Scientist: Let's begin with the starting design, an antibody Fv aimed at the RNA-binding protein KhpA from Candidatus Chisholmbacteria. The target sequence, possibly one domain of the protein, is: MKPLLEHLLKSIADHPDAVTVSEQQDSTGTVVLNASVHPEDMGRVIGKQGRIINAIRTLVKVKALKAGQRVLINLNEPQKSPTESSQDSPPEPPQPPTPNPDHPPKS
The starting heavy and light chains are: VH: EVQLVESGGALVQPGRSLRLSCAASGFTFSDYNMHWVRQAPGKGLEWVSGIISIVNEAGYADSVKGRFTISRDNAKNSLYLQVNSLRAEDTALYYCVKEAFYSGYEIPGWIRLDYWGQGTLVTVSS VL: DIVMTQFPLSLPVTPGEPASISCRSSQSLLFSNGKNYLDWYLQKPGQSPQLLIYLASNRASGVPDRFSGSGSGTDFTLKISRVEAEDVGVYYCMQNALLFTFGQGTRLEIK

Backbone model:
């Protein structure tokens, strides 16, 4: 499954050298594929409304069915930077709703 | 409006073949994975086959592998199922089913089946 | 090969009463992302199946809130808090983990 996913992503990507796929097996025997692509390729790999990534996911599941293998594919977010020059801030959790300015809540 | 209209079901003897068709409209057919699901009279649903949008690749349930062939013609917005060497247990209403797009990163591998046709009936009896 | 088993297979109900349908899978449907890959479909008489609940507990668009799904791992339940006449039909659970397979169906009927 990993070579198939790598091949598909590299054939779509403008930066095939940035494509990485890792494989692990969880406690249920499910193969988990974690894929990462260059941030500039993320929109291309997902496609309009997700059409490309959904086709890839179903294809991999169909191929895994022949082996009786459950598969899970994660496409990692491209927001993390390996260098400080692109580090603005880590993703923040959703903030709680801001208080209504006319009726501030008691803290 | 999404429409899926199946045809080609018939009453046939065991060992014969049929070609089932599904005419699609209301969406860009070539962008979507498509499936066949069948339902034997008075029984539950069984996935039969699926075909991928971006490549000409397909999957089959073990019960039909080697006998059934799924195909698509994007120019005609049509999905097909060639059903060969029919057996009594293949008697069913055959649904054409559209897969939805899902763009959420956090639900990988979940396949949504959002539109089903009305079905075409295949009856295999001597 | 994930086998889905539903019970009961036939469920006669008095209108206004609650209903409960159980589904058991031969393997856990809980993945490491915390999601249970189990969906519920309703096939009303003379109609095609329609998605009712997805990922064990989420109602599909337009589904009344009297429908709820619960469970995790191998054991799942669909509940209807007050059955209405329009709820008659066959309810299917479907695993969405190894492509998909369906349970046998539960026929809900009004007494």
């Amino acid at each position: 499954m990993k070579p198939l996913l790598e091949h598909l992503l590299k054939s779509i990507a403008d930066h095939p050298d940035a494509v990485t796929v890792s494989e692990q097996q969880d406690s249920t025997g499910t193969v988990v594929l974690n894929a990462s692509v260059h941030p500039e390729d993320m929109g291309r790999v997902i496609g309009k409304q997700g059409r490309i990534i959904n086709a890839i996911r179903t294809l991999v599941k169909v191929k895994a069915l022949k082996a009786g293998q459950r598969v899970l594919i994660n496409l990692n977010e491209p927001q993390k930077s390996p260098t400080e020059s692109s580090q603005d801030s880590p993703p923040e959790p959703p903030q709680p709703p801001t208080p209504n300015p006319d009726h501030p809540p008691k803290s | 409006e999404v429409q899926l209209v199946e045809s080609g079901g018939a009453l046939v003897q065991p060992g014969r073949s049929l070609r089932l068709s599904c005419a699609a409209s209301g969406f860009t057919f070539s962008d979507y994975n498509m499936h066949w699901v069948r339902q034997a009279p008075g029984k539950g649903l069984e996935w039969v086959s699926g075909i991928i949008s971006i490549v000409n690749e397909a999957g089959y349930a073990d019960s039909v592998k080697g006998r059934f062939t799924i195909s698509r013609d994007n120019a005609k917005n049509s999905l097909y199922l060639q059903v060969n060497s029919l057996r009594a247990e293949d008697t069913a209403l055959y649904y054409c089913v559209k897969e939805a797009f899902y763009s959420g990163y956090e639900i990988p591998g979940w396949i949504r089946l959002d539109y089903w046709g009305q079905g075409t009936l295949v009856t295999v009896s001597s | 090969d994930i086998v889905m088993t539903q019970f009961p297979l036939s469920l006669p109900v008095t209108p206004g009463e609650p209903a409960s349908i159980s589904c058991r899978s031969s393997q856990s449907l809980l993945f490491s992302n915390g999601k249970n890959y189990l969906d519920w479909y309703l096939q009303k008489p003379g109609q095609s199946p329609q998605l009712l609940i997805y990922l064990a507990s989420n109602r599909a668009s337009g589904v009344p809130d009297r429908f709820s799904g619960s469970g995790s791992g191998t054991d799942f339940t669909l509940k209807i808090s007050r059955v209405e006449a329009e709820d008659v039909g066959v309810y299917y659970c479907m695993q969405n983990a190894l492509l998909f397979t369906f349970g046998q169906g539960t026929r809900l009927e009004i007494k």
Residues are numbered sequentially along each chain. How does this design sit on the target?

Colleague: These effects are all computed: both the structures and the interface scores come from prediction, not measurement. In the model, the antibody covers the target's helical stretch from about Ile46 to Leu65 and reaches the strand around Leu72.

The heavy chain supplies much of the polar grip. Asp31 in CDR-H1 forms a salt bridge with the target's Arg51, and Glu57 in CDR-H2 forms one with Lys63. Asn33 and Glu99 hydrogen-bond to Thr58. In CDR-H3, Phe101 lies against Gln49 and Arg51, while Gly109 offers only a backbone hydrogen bond to Lys61. From the light chain, Phe31 covers Thr30, Arg70 and Leu72, and Leu99 rests against Val62 and Leu65.

Scientist: Take heavy-chain Gly109→Met / light-chain Leu99→Ile, one substitution in each chain's third CDR. How do you rate it as a modification to the binder's binding?

Colleague: Beneficial, most likely, and by a large margin, so both substitutions enter the parent sequence. Heavy-chain Met109 keeps the backbone bond to Lys61 and now also reaches Arg57, Val60, Val71, Leu72 and Ile73. Light-chain Ile99 keeps Val62 and Leu65 and adds Lys61. A likely reason is that a long greasy side chain suits this greasy strand better than glycine, which has none. The pair arrives together, so the credit can't be divided.

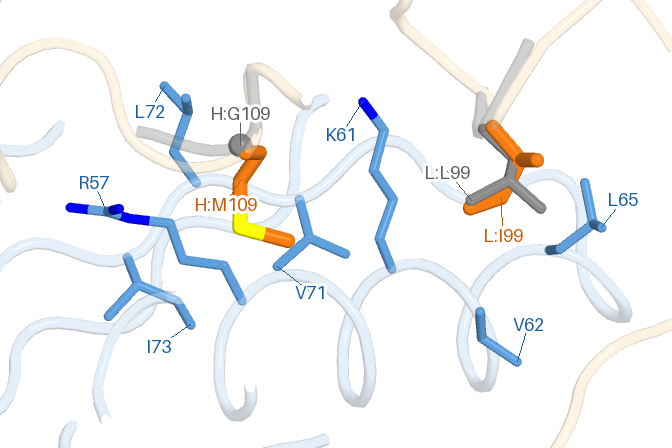
Close-up of heavy-chain Gly109→Met / light-chain Leu99→Ile, with the old binder laid onto the new pose: old side chains gray, new ones orange, and target residues including Arg57, Lys61, Val62 and Ile73 blue. Only one of the repeated predictions is pictured each time, with dashes for its possible hydrogen bonds; the text counts only contacts that most of the models share.

Scientist: If we introduced light-chain Lys35→Asn / Ile99→Gly, in CDR-L1 and CDR-L3, should we expect the binder to improve?

Colleague: No, expect a steep decline; the parent sequence stands. Ile99 touches Lys61, Val62 and Leu65, whereas Gly99 only grazes Leu65. Lys35 has just a faint contact with the target's Pro91, and Asn35 has none. Heavy-chain Glu99 gains a salt bridge with Arg57, but that evidently doesn't compensate. Probably the missing side chain at 99 leaves the greasy patch poorly covered, though Lys35→Asn isn't ruled out.

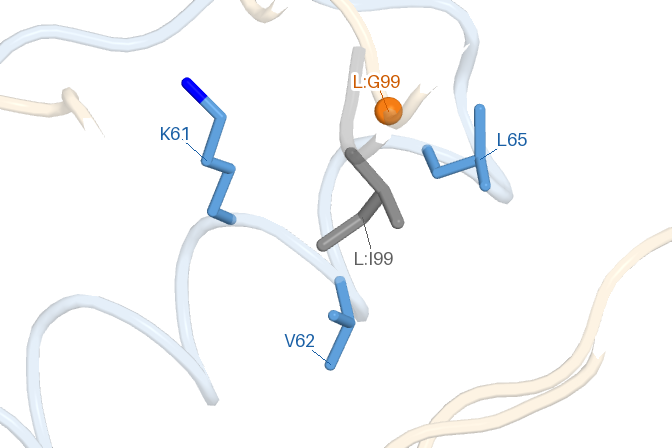
Close-up of light-chain Ile99→Gly, with the target's Lys61, Val62 and Leu65.

Scientist: Briefly: heavy-chain Asn33→Asp / Phe101→Pro, in CDR-H1 and CDR-H3, and binding?

Colleague: Impairs it badly, by prediction, so neither is kept. Asn33 gives up its hydrogen bond to Thr58, and Asp33 forms a salt bridge with Lys61 instead. Phe101 leaves Gln49 and Arg51, and Pro101 makes only slight contact with the target's Pro105. Heavy-chain Asp31 also loses Arg51. The new charge pair is sensible in itself, but it seems to cost more than it brings. Which substitution does the damage isn't isolated.

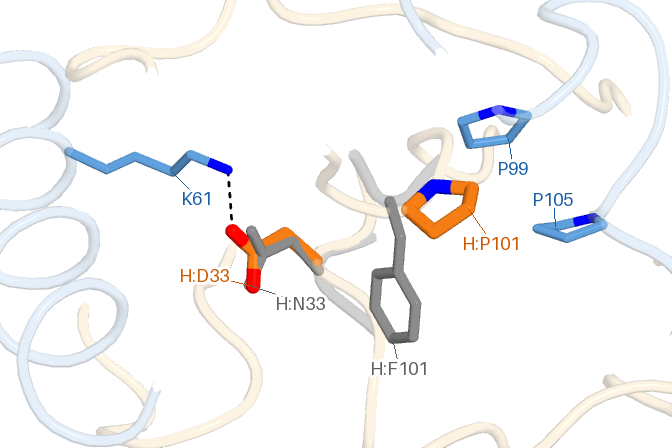
Close-up of heavy-chain Phe101→Pro / Asn33→Asp, with the old binder laid onto the new pose and the target's Lys61, Pro99 and Pro105.

Scientist: With heavy-chain Tyr102→Arg / Tyr115→Thr, both in CDR-H3, is binding to the target tightened or loosened?

Colleague: Loosened, by the look of it, and severely; the parent sequence is unchanged. Tyr102 lies against the target's Arg57 and Glu92, and the side chain of Tyr115 hydrogen-bonds to the backbone of His103. The variant gives no pose reliable enough to read new contacts from. One plausible factor is that Arg102 brings a positive charge towards the positive Arg57. The loss of Tyr115 may matter too.

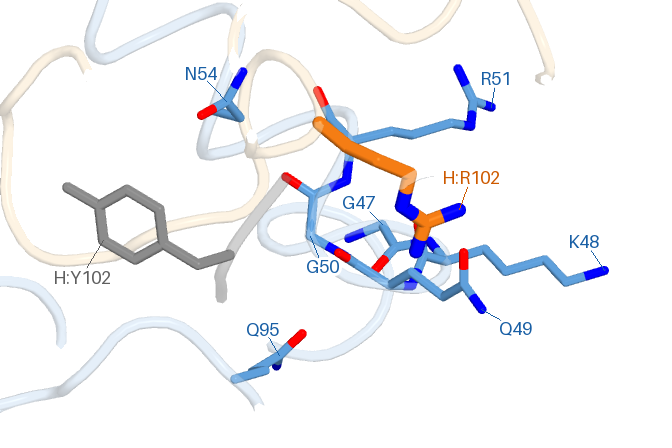
Close-up of heavy-chain Tyr102→Arg, with the variant laid onto the earlier design's pose, near the target's Gln49, Gly50, Arg51 and Asn54.

Scientist: Would light-chain Phe31→Trp / Asn96→Lys, in CDR-L1 and CDR-L3, likely compromise the hold of the binder on the target?

Colleague: Yes, very likely compromising it, so both are dropped. Phe31 covers Thr30, Arg70 and Leu72, and Asn96 hydrogen-bonds to Lys61 through both backbone and side chain. Again the model can't place the variant with confidence, so its contacts stay unknown. Lys96 would put like charge beside Lys61, which may be part of the trouble. Whether the larger Trp31 also hurts can't be separated.

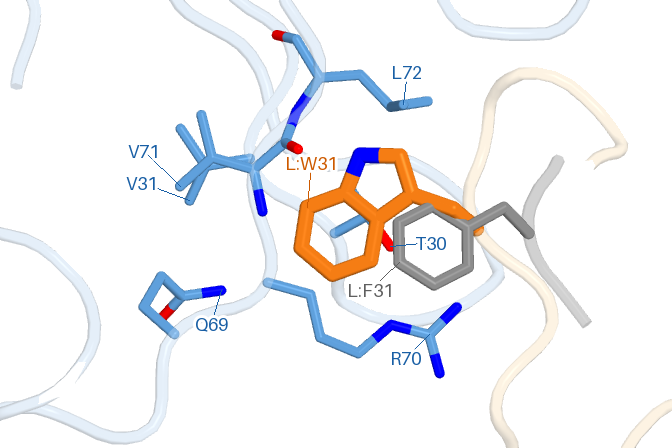
Close-up of light-chain Phe31→Trp, with the variant laid onto the earlier design's pose, near the target's Thr30, Arg70 and Leu72.

Scientist: How do you rate heavy-chain Gly104→Asp / Pro108→Met, both in CDR-H3?

Colleague: Beneficial, most likely, by a clear step; both join the parent sequence. Gly104 has a backbone hydrogen bond to Arg57, while Asp104 sits only loosely near Arg57 and Pro94. Pro108 gives up its contact with Leu72, and Met108 makes a backbone hydrogen bond to Arg57. The salt bridge between heavy-chain Asp31 and Arg51 disappears, so the gain isn't simply a matter of more contacts. A negative charge near Arg57 may help, but the two substitutions aren't tested apart.

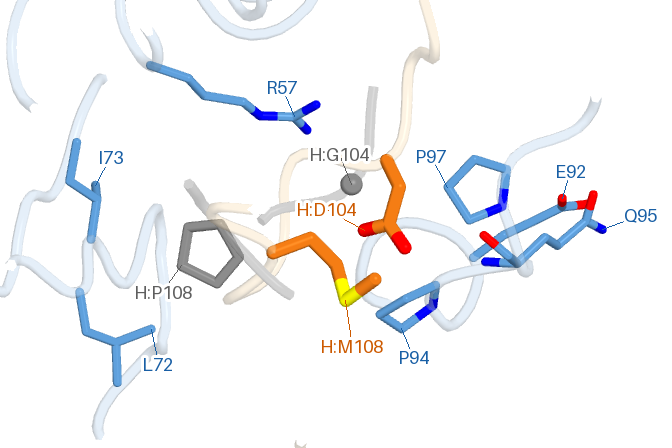
Close-up of heavy-chain Pro108→Met / Gly104→Asp, with target residues including Arg57, Leu72, Ile73 and Pro94.

Scientist: If we introduced heavy-chain Phe101→Pro / Asp114→Thr, again in CDR-H3, should we expect the binder to improve?

Colleague: Yes, a clear improvement is expected, and both are carried forward. Pro101 keeps Gly50, Arg51 and Asn54, giving up only Gln49. Position 114 has no steady target contact before or after. Around them, heavy-chain Asp31 regains its salt bridge with Arg51, and Tyr32 now hydrogen-bonds to Arg51 as well. Perhaps the smaller proline leaves room for those neighbors. Proline at 101 also appears in the failed design with Asp33, so its value seems to depend on its surroundings.

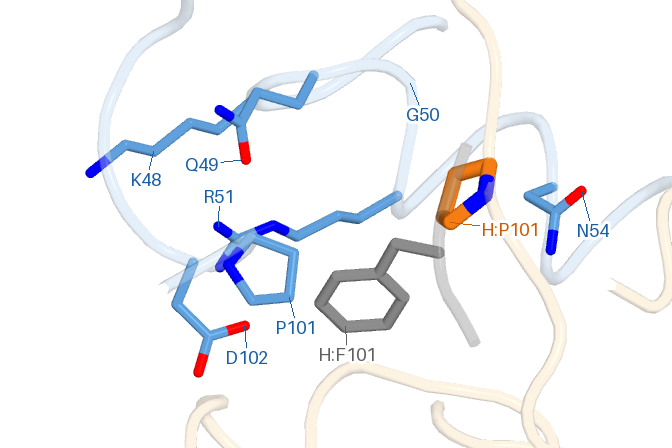
Close-up of heavy-chain Phe101→Pro, with target residues including Gln49, Gly50, Arg51 and Asn54.

Scientist: Briefly: heavy-chain Phe27→Ile / Gly59→Arg, in CDR-H1 and CDR-H2, and binding?

Colleague: Impairs it heavily, according to the model; the parent sequence stays. Phe27 has no steady contact with the target, and Gly59 only brushes Val62. No trustworthy pose emerges for the variant. Arg59 would add bulk and positive charge near a lysine-bearing stretch of helix, which may be unwelcome, but the contacts alone don't settle the cause.

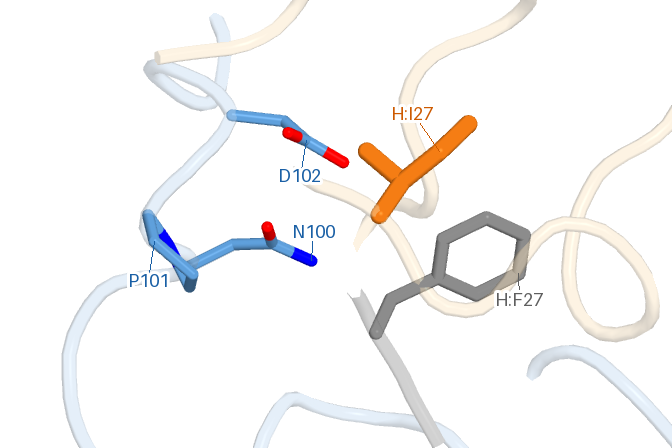
Close-up of heavy-chain Phe27→Ile, with the target's Asn100, Pro101 and Asp102.

Scientist: With heavy-chain Tyr105→Phe / Ile107→Ser, both in CDR-H3, is binding tightened or loosened?

Colleague: Loosened, by the look of it, to a clear degree, so neither is kept. Tyr105 nestles against Met42, Ile46 and Leu75, while Phe105 has only a glancing contact with Arg57. Ile107 has a backbone hydrogen bond to Arg57, and Ser107 has no steady contact. Phe is as greasy as that pocket could ask for, so the setback more likely reflects the loop moving than unsuitable chemistry at 105. Small, polar Ser107 may contribute.

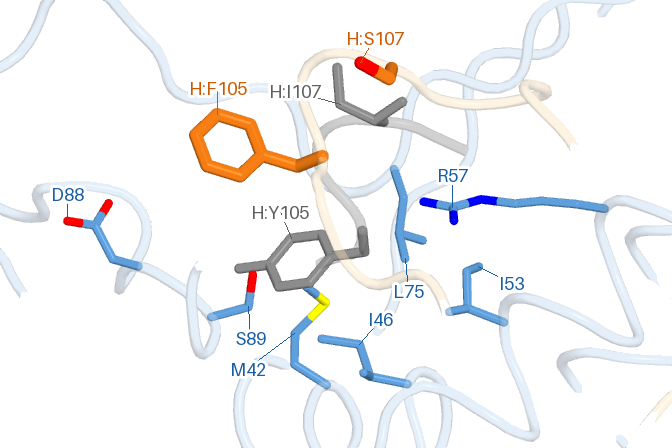
Close-up of heavy-chain Tyr105→Phe / Ile107→Ser, with target residues including Met42, Ile46, Arg57 and Leu75.

Scientist: Would heavy-chain Phe27→Trp / Thr28→Ile, neighbors in CDR-H1, likely compromise the hold of the binder on the target?

Colleague: Yes, likely compromising it, by a clear margin; the parent sequence stands. Neither new side chain has a steady target contact, and the old ones offer little more than a faint touch from Thr28 to Arg51. The losses lie in CDR-H3: Pro101 leaves Gly50, Ser103 loses its hydrogen bond to the backbone of Gly50, and Ile107 loses its backbone bond to Arg57. Why changes in CDR-H1 lead to this, the contacts don't say.

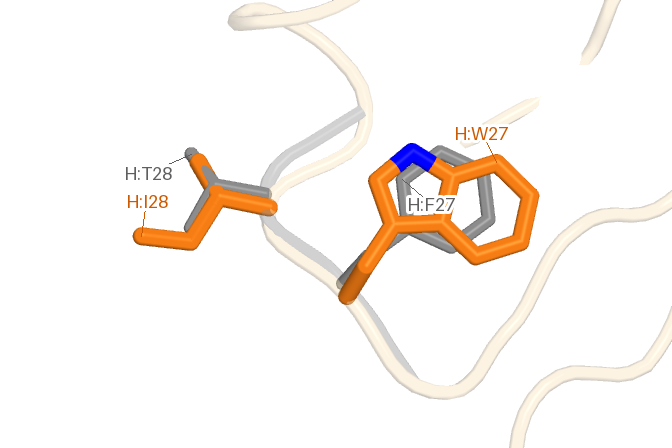
Close-up of heavy-chain Phe27→Trp / Thr28→Ile, with the old binder laid onto the new pose and no target residue close enough to be drawn.

Scientist: How do you rate heavy-chain Glu106→Arg / light-chain Leu55→Glu, in CDR-H3 and CDR-L2?

Colleague: Harmful, most likely, and strongly so; both are set aside. Locally, the heavy-chain substitution looks sensible: Glu106 sits near the like-charged Glu77, and Arg106 forms a salt bridge with it. Light-chain position 55 has no steady target contact either way. Meanwhile heavy-chain Asn33 and Glu99 lose hydrogen bonds to Asn54, and Pro101 leaves Gly50. One repaired charge clash apparently can't offset a disturbed interface, and the contacts don't show which substitution disturbs it.

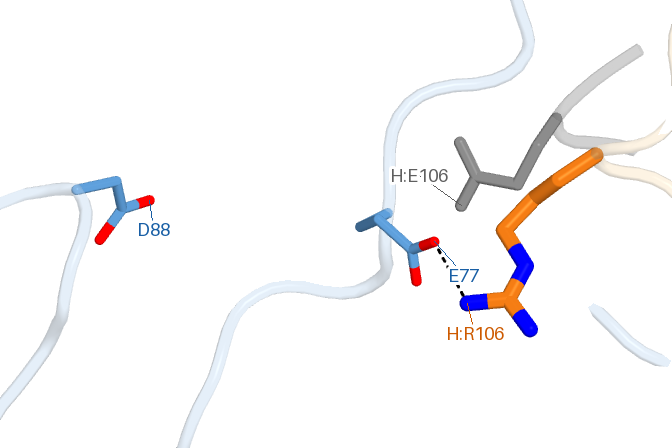
Close-up of heavy-chain Glu106→Arg, with the target's Glu77 and Asp88.

Scientist: If we introduced heavy-chain Glu57→Tyr / light-chain Leu55→Arg, both in second CDRs, should we expect the binder to improve?

Colleague: No, expect a marked decline, with the parent sequence retained. Tyr57 still lies against Leu59 and Lys63 and adds Val62, but the salt bridge from Glu57 to Lys63 is gone. Light-chain Arg55 finds no steady contact. Heavy-chain Pro101 also separates from Gly50 and Arg51. Losing a negative charge opposite Lys63 is a reasonable suspect, though Arg55 shares the blame until tested alone.

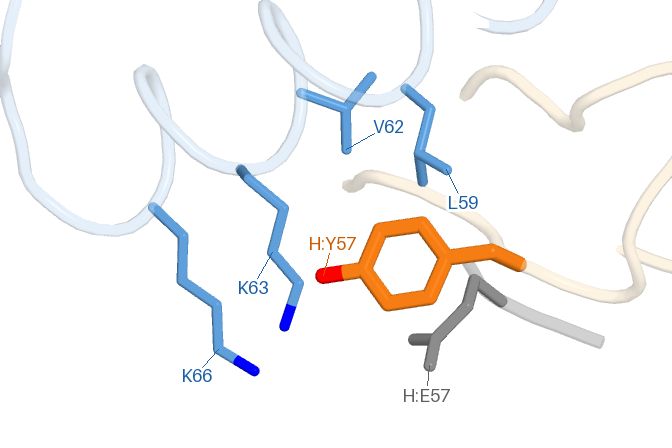
Close-up of heavy-chain Glu57→Tyr, with the target's Leu59, Val62, Lys63 and Lys66.

Scientist: Briefly: heavy-chain Lys98→Arg / Tyr102→Asn, both in CDR-H3, and binding?

Colleague: Impairs it, by prediction, clearly though not drastically; neither is kept. Tyr102 lies against Arg57 and hydrogen-bonds to it through both backbone and side chain. Asn102 has only a backbone hydrogen bond to Asn54. Position 98 has no steady target contact with either residue. Asn is smaller and lacks the aromatic ring, so it probably covers Arg57 less well.

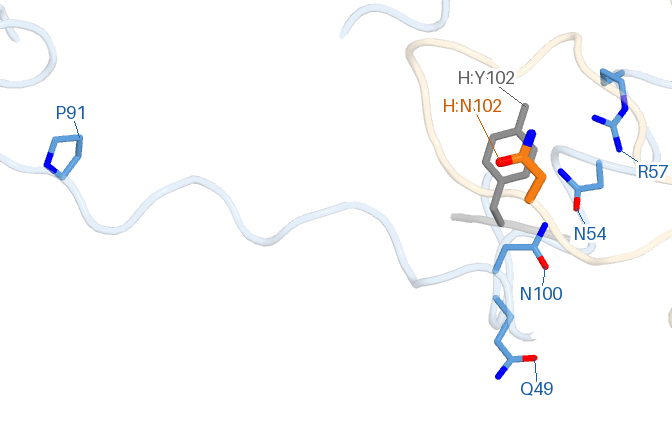
Close-up of heavy-chain Tyr102→Asn, with target residues including Gln49, Asn54 and Arg57.

Scientist: With heavy-chain Asp31→Asn / Ile111→Leu, in CDR-H1 and CDR-H3, is binding tightened or loosened?

Colleague: Loosened, by the look of it, and by a lot, so the parent sequence holds. Asp31 forms the salt bridge with Arg51, and Ile111 rests on Thr58 and Lys61. The variant's pose is too uncertain to show what replaces them. Neutral Asn31 can't form that salt bridge, which likely hurts. Ile111→Leu is a milder change, but it isn't cleared.

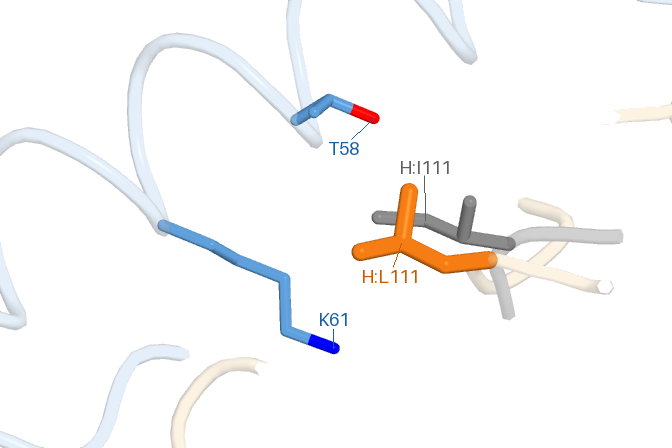
Close-up of heavy-chain Ile111→Leu, with the target's Thr58 and Lys61.

Scientist: Would heavy-chain Val55→Ile / Tyr102→Gly, in CDR-H2 and CDR-H3, likely compromise the hold of the binder on the target?

Colleague: Yes, very likely compromising it; both are rejected. Ile55 stays against Leu59 just as Val55 does. Gly102, however, drops every contact Tyr102 has with Arg57 and comes only marginally near Gln49 and Asn54. Heavy-chain Tyr32 also loses its hydrogen bond to Arg51. With no side chain, Gly102 presumably leaves Arg57 uncovered.

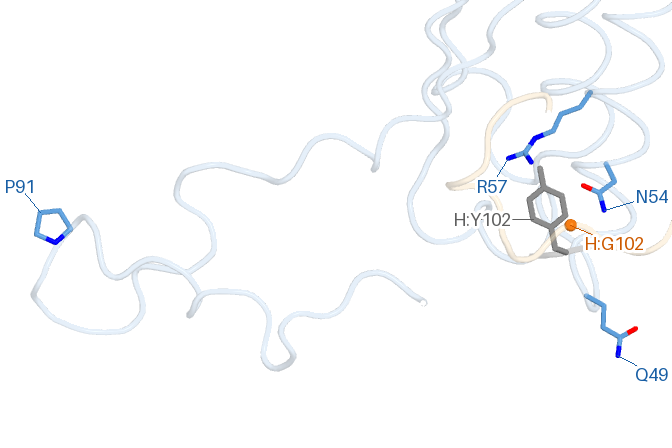
Close-up of heavy-chain Tyr102→Gly, with the target's Gln49, Asn54, Arg57 and Pro91.

Scientist: How do you rate heavy-chain Phe27→Leu / light-chain Ser28→Asp, each in its chain's first CDR?

Colleague: Neutral, most likely, so the parent sequence stays as it is. Heavy-chain Leu27 picks up the target's Pro104, where Phe27 has no steady contact. Light-chain Asp28 keeps the backbone hydrogen bond to Arg70 that Ser28 makes. Heavy-chain Ser103 loses its bond to the backbone of Gly50. Small gains and losses may simply cancel.

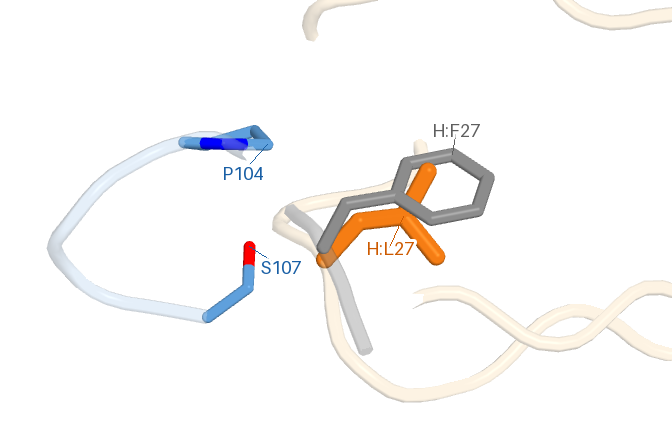
Close-up of heavy-chain Phe27→Leu, with the old binder laid onto the new pose and the target's Pro104 and Ser107.

Scientist: If we introduced heavy-chain Ser53→Thr / light-chain Leu55→Arg, both in second CDRs, should we expect the binder to improve?

Colleague: No, expect a large decline, and neither is adopted. Light-chain Arg55 now forms a salt bridge with Asp88 and a side-chain hydrogen bond to the backbone of Ser89. Heavy-chain Thr53, like Ser53, has only marginal contact. Yet heavy-chain Glu57 no longer lies against Lys63, and Pro101 leaves Gly50 and Arg51. The new bonds seem to come at the expense of the main site, though the contacts don't prove it.

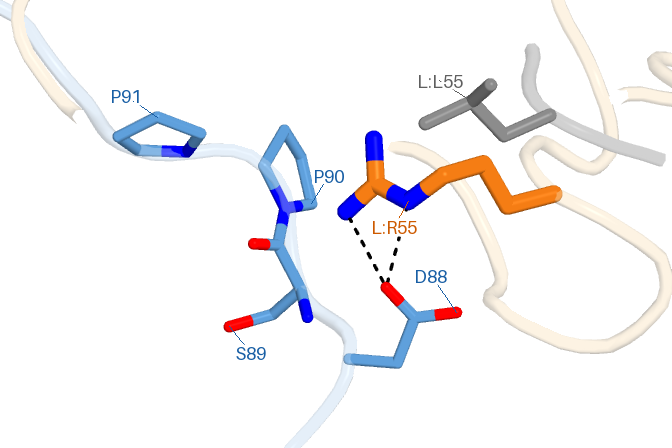
Close-up of light-chain Leu55→Arg, with the target's Asp88, Ser89, Pro90 and Pro91.

Scientist: Which design comes out best overall, and what separates it from the start?

Colleague: The best is the parent sequence as it now stands, predicted to be far better than the starting design. It carries heavy-chain Phe101→Pro, Gly104→Asp, Pro108→Met, Gly109→Met and Asp114→Thr, plus light-chain Leu99→Ile. Its sequence is: VH: EVQLVESGGALVQPGRSLRLSCAASGFTFSDYNMHWVRQAPGKGLEWVSGIISIVNEAGYADSVKGRFTISRDNAKNSLYLQVNSLRAEDTALYYCVKEAPYSDYEIMMWIRLTYWGQGTLVTVSS VL: DIVMTQFPLSLPVTPGEPASISCRSSQSLLFSNGKNYLDWYLQKPGQSPQLLIYLASNRASGVPDRFSGSGSGTDFTLKISRVEAEDVGVYYCMQNALIFTFGQGTRLEIK

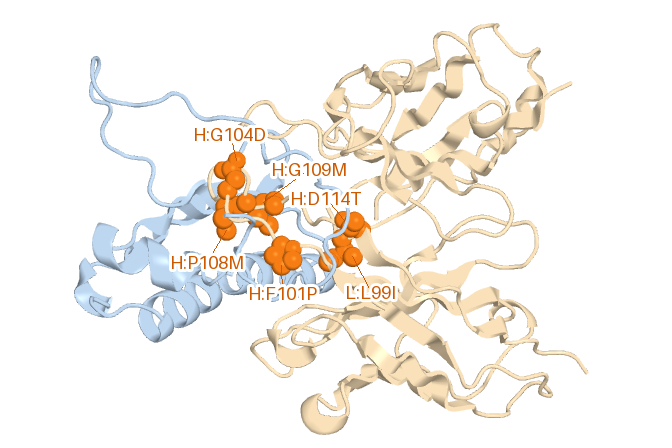
The whole final complex, target pale blue and binder pale orange, with the side chains that differ from the start as orange spheres.

Scientist: So what does this target want from a binder?

Colleague: The predictions favor three things.

First, negative charge opposite the helix's positive residues: heavy-chain Asp31 for Arg51 and Glu57 for Lys63. Replacing either goes with a large predicted loss, though always alongside a second substitution, and one improved design does without the Asp31 salt bridge.

Second, an aromatic residue on Arg57. Heavy-chain Tyr102 is the best supported case, since Arg, Asn and Gly all do worse there, each with a partner substitution.

Third, greasy side chains for the greasy surfaces: heavy-chain Met109 along Val71, Leu72 and Ile73, light-chain Ile99 on Val62 and Leu65, and heavy-chain Tyr105 by Met42, Ile46 and Leu75. Light-chain Phe31 and Asn96 also look worth keeping, on thinner evidence.

As for what to avoid, the predictions disfavor glycine at light-chain 99 or heavy-chain 102, and they caution against positive charge near Arg57 or Lys61. They also favor leaving light-chain Leu55 alone: it touches nothing steadily, yet all three designs that give it a charge fall far behind. And a new salt bridge is no guarantee, as those at heavy-chain 33 and 106 and light-chain 55 show. What counts is whether the rest of the interface stays in place.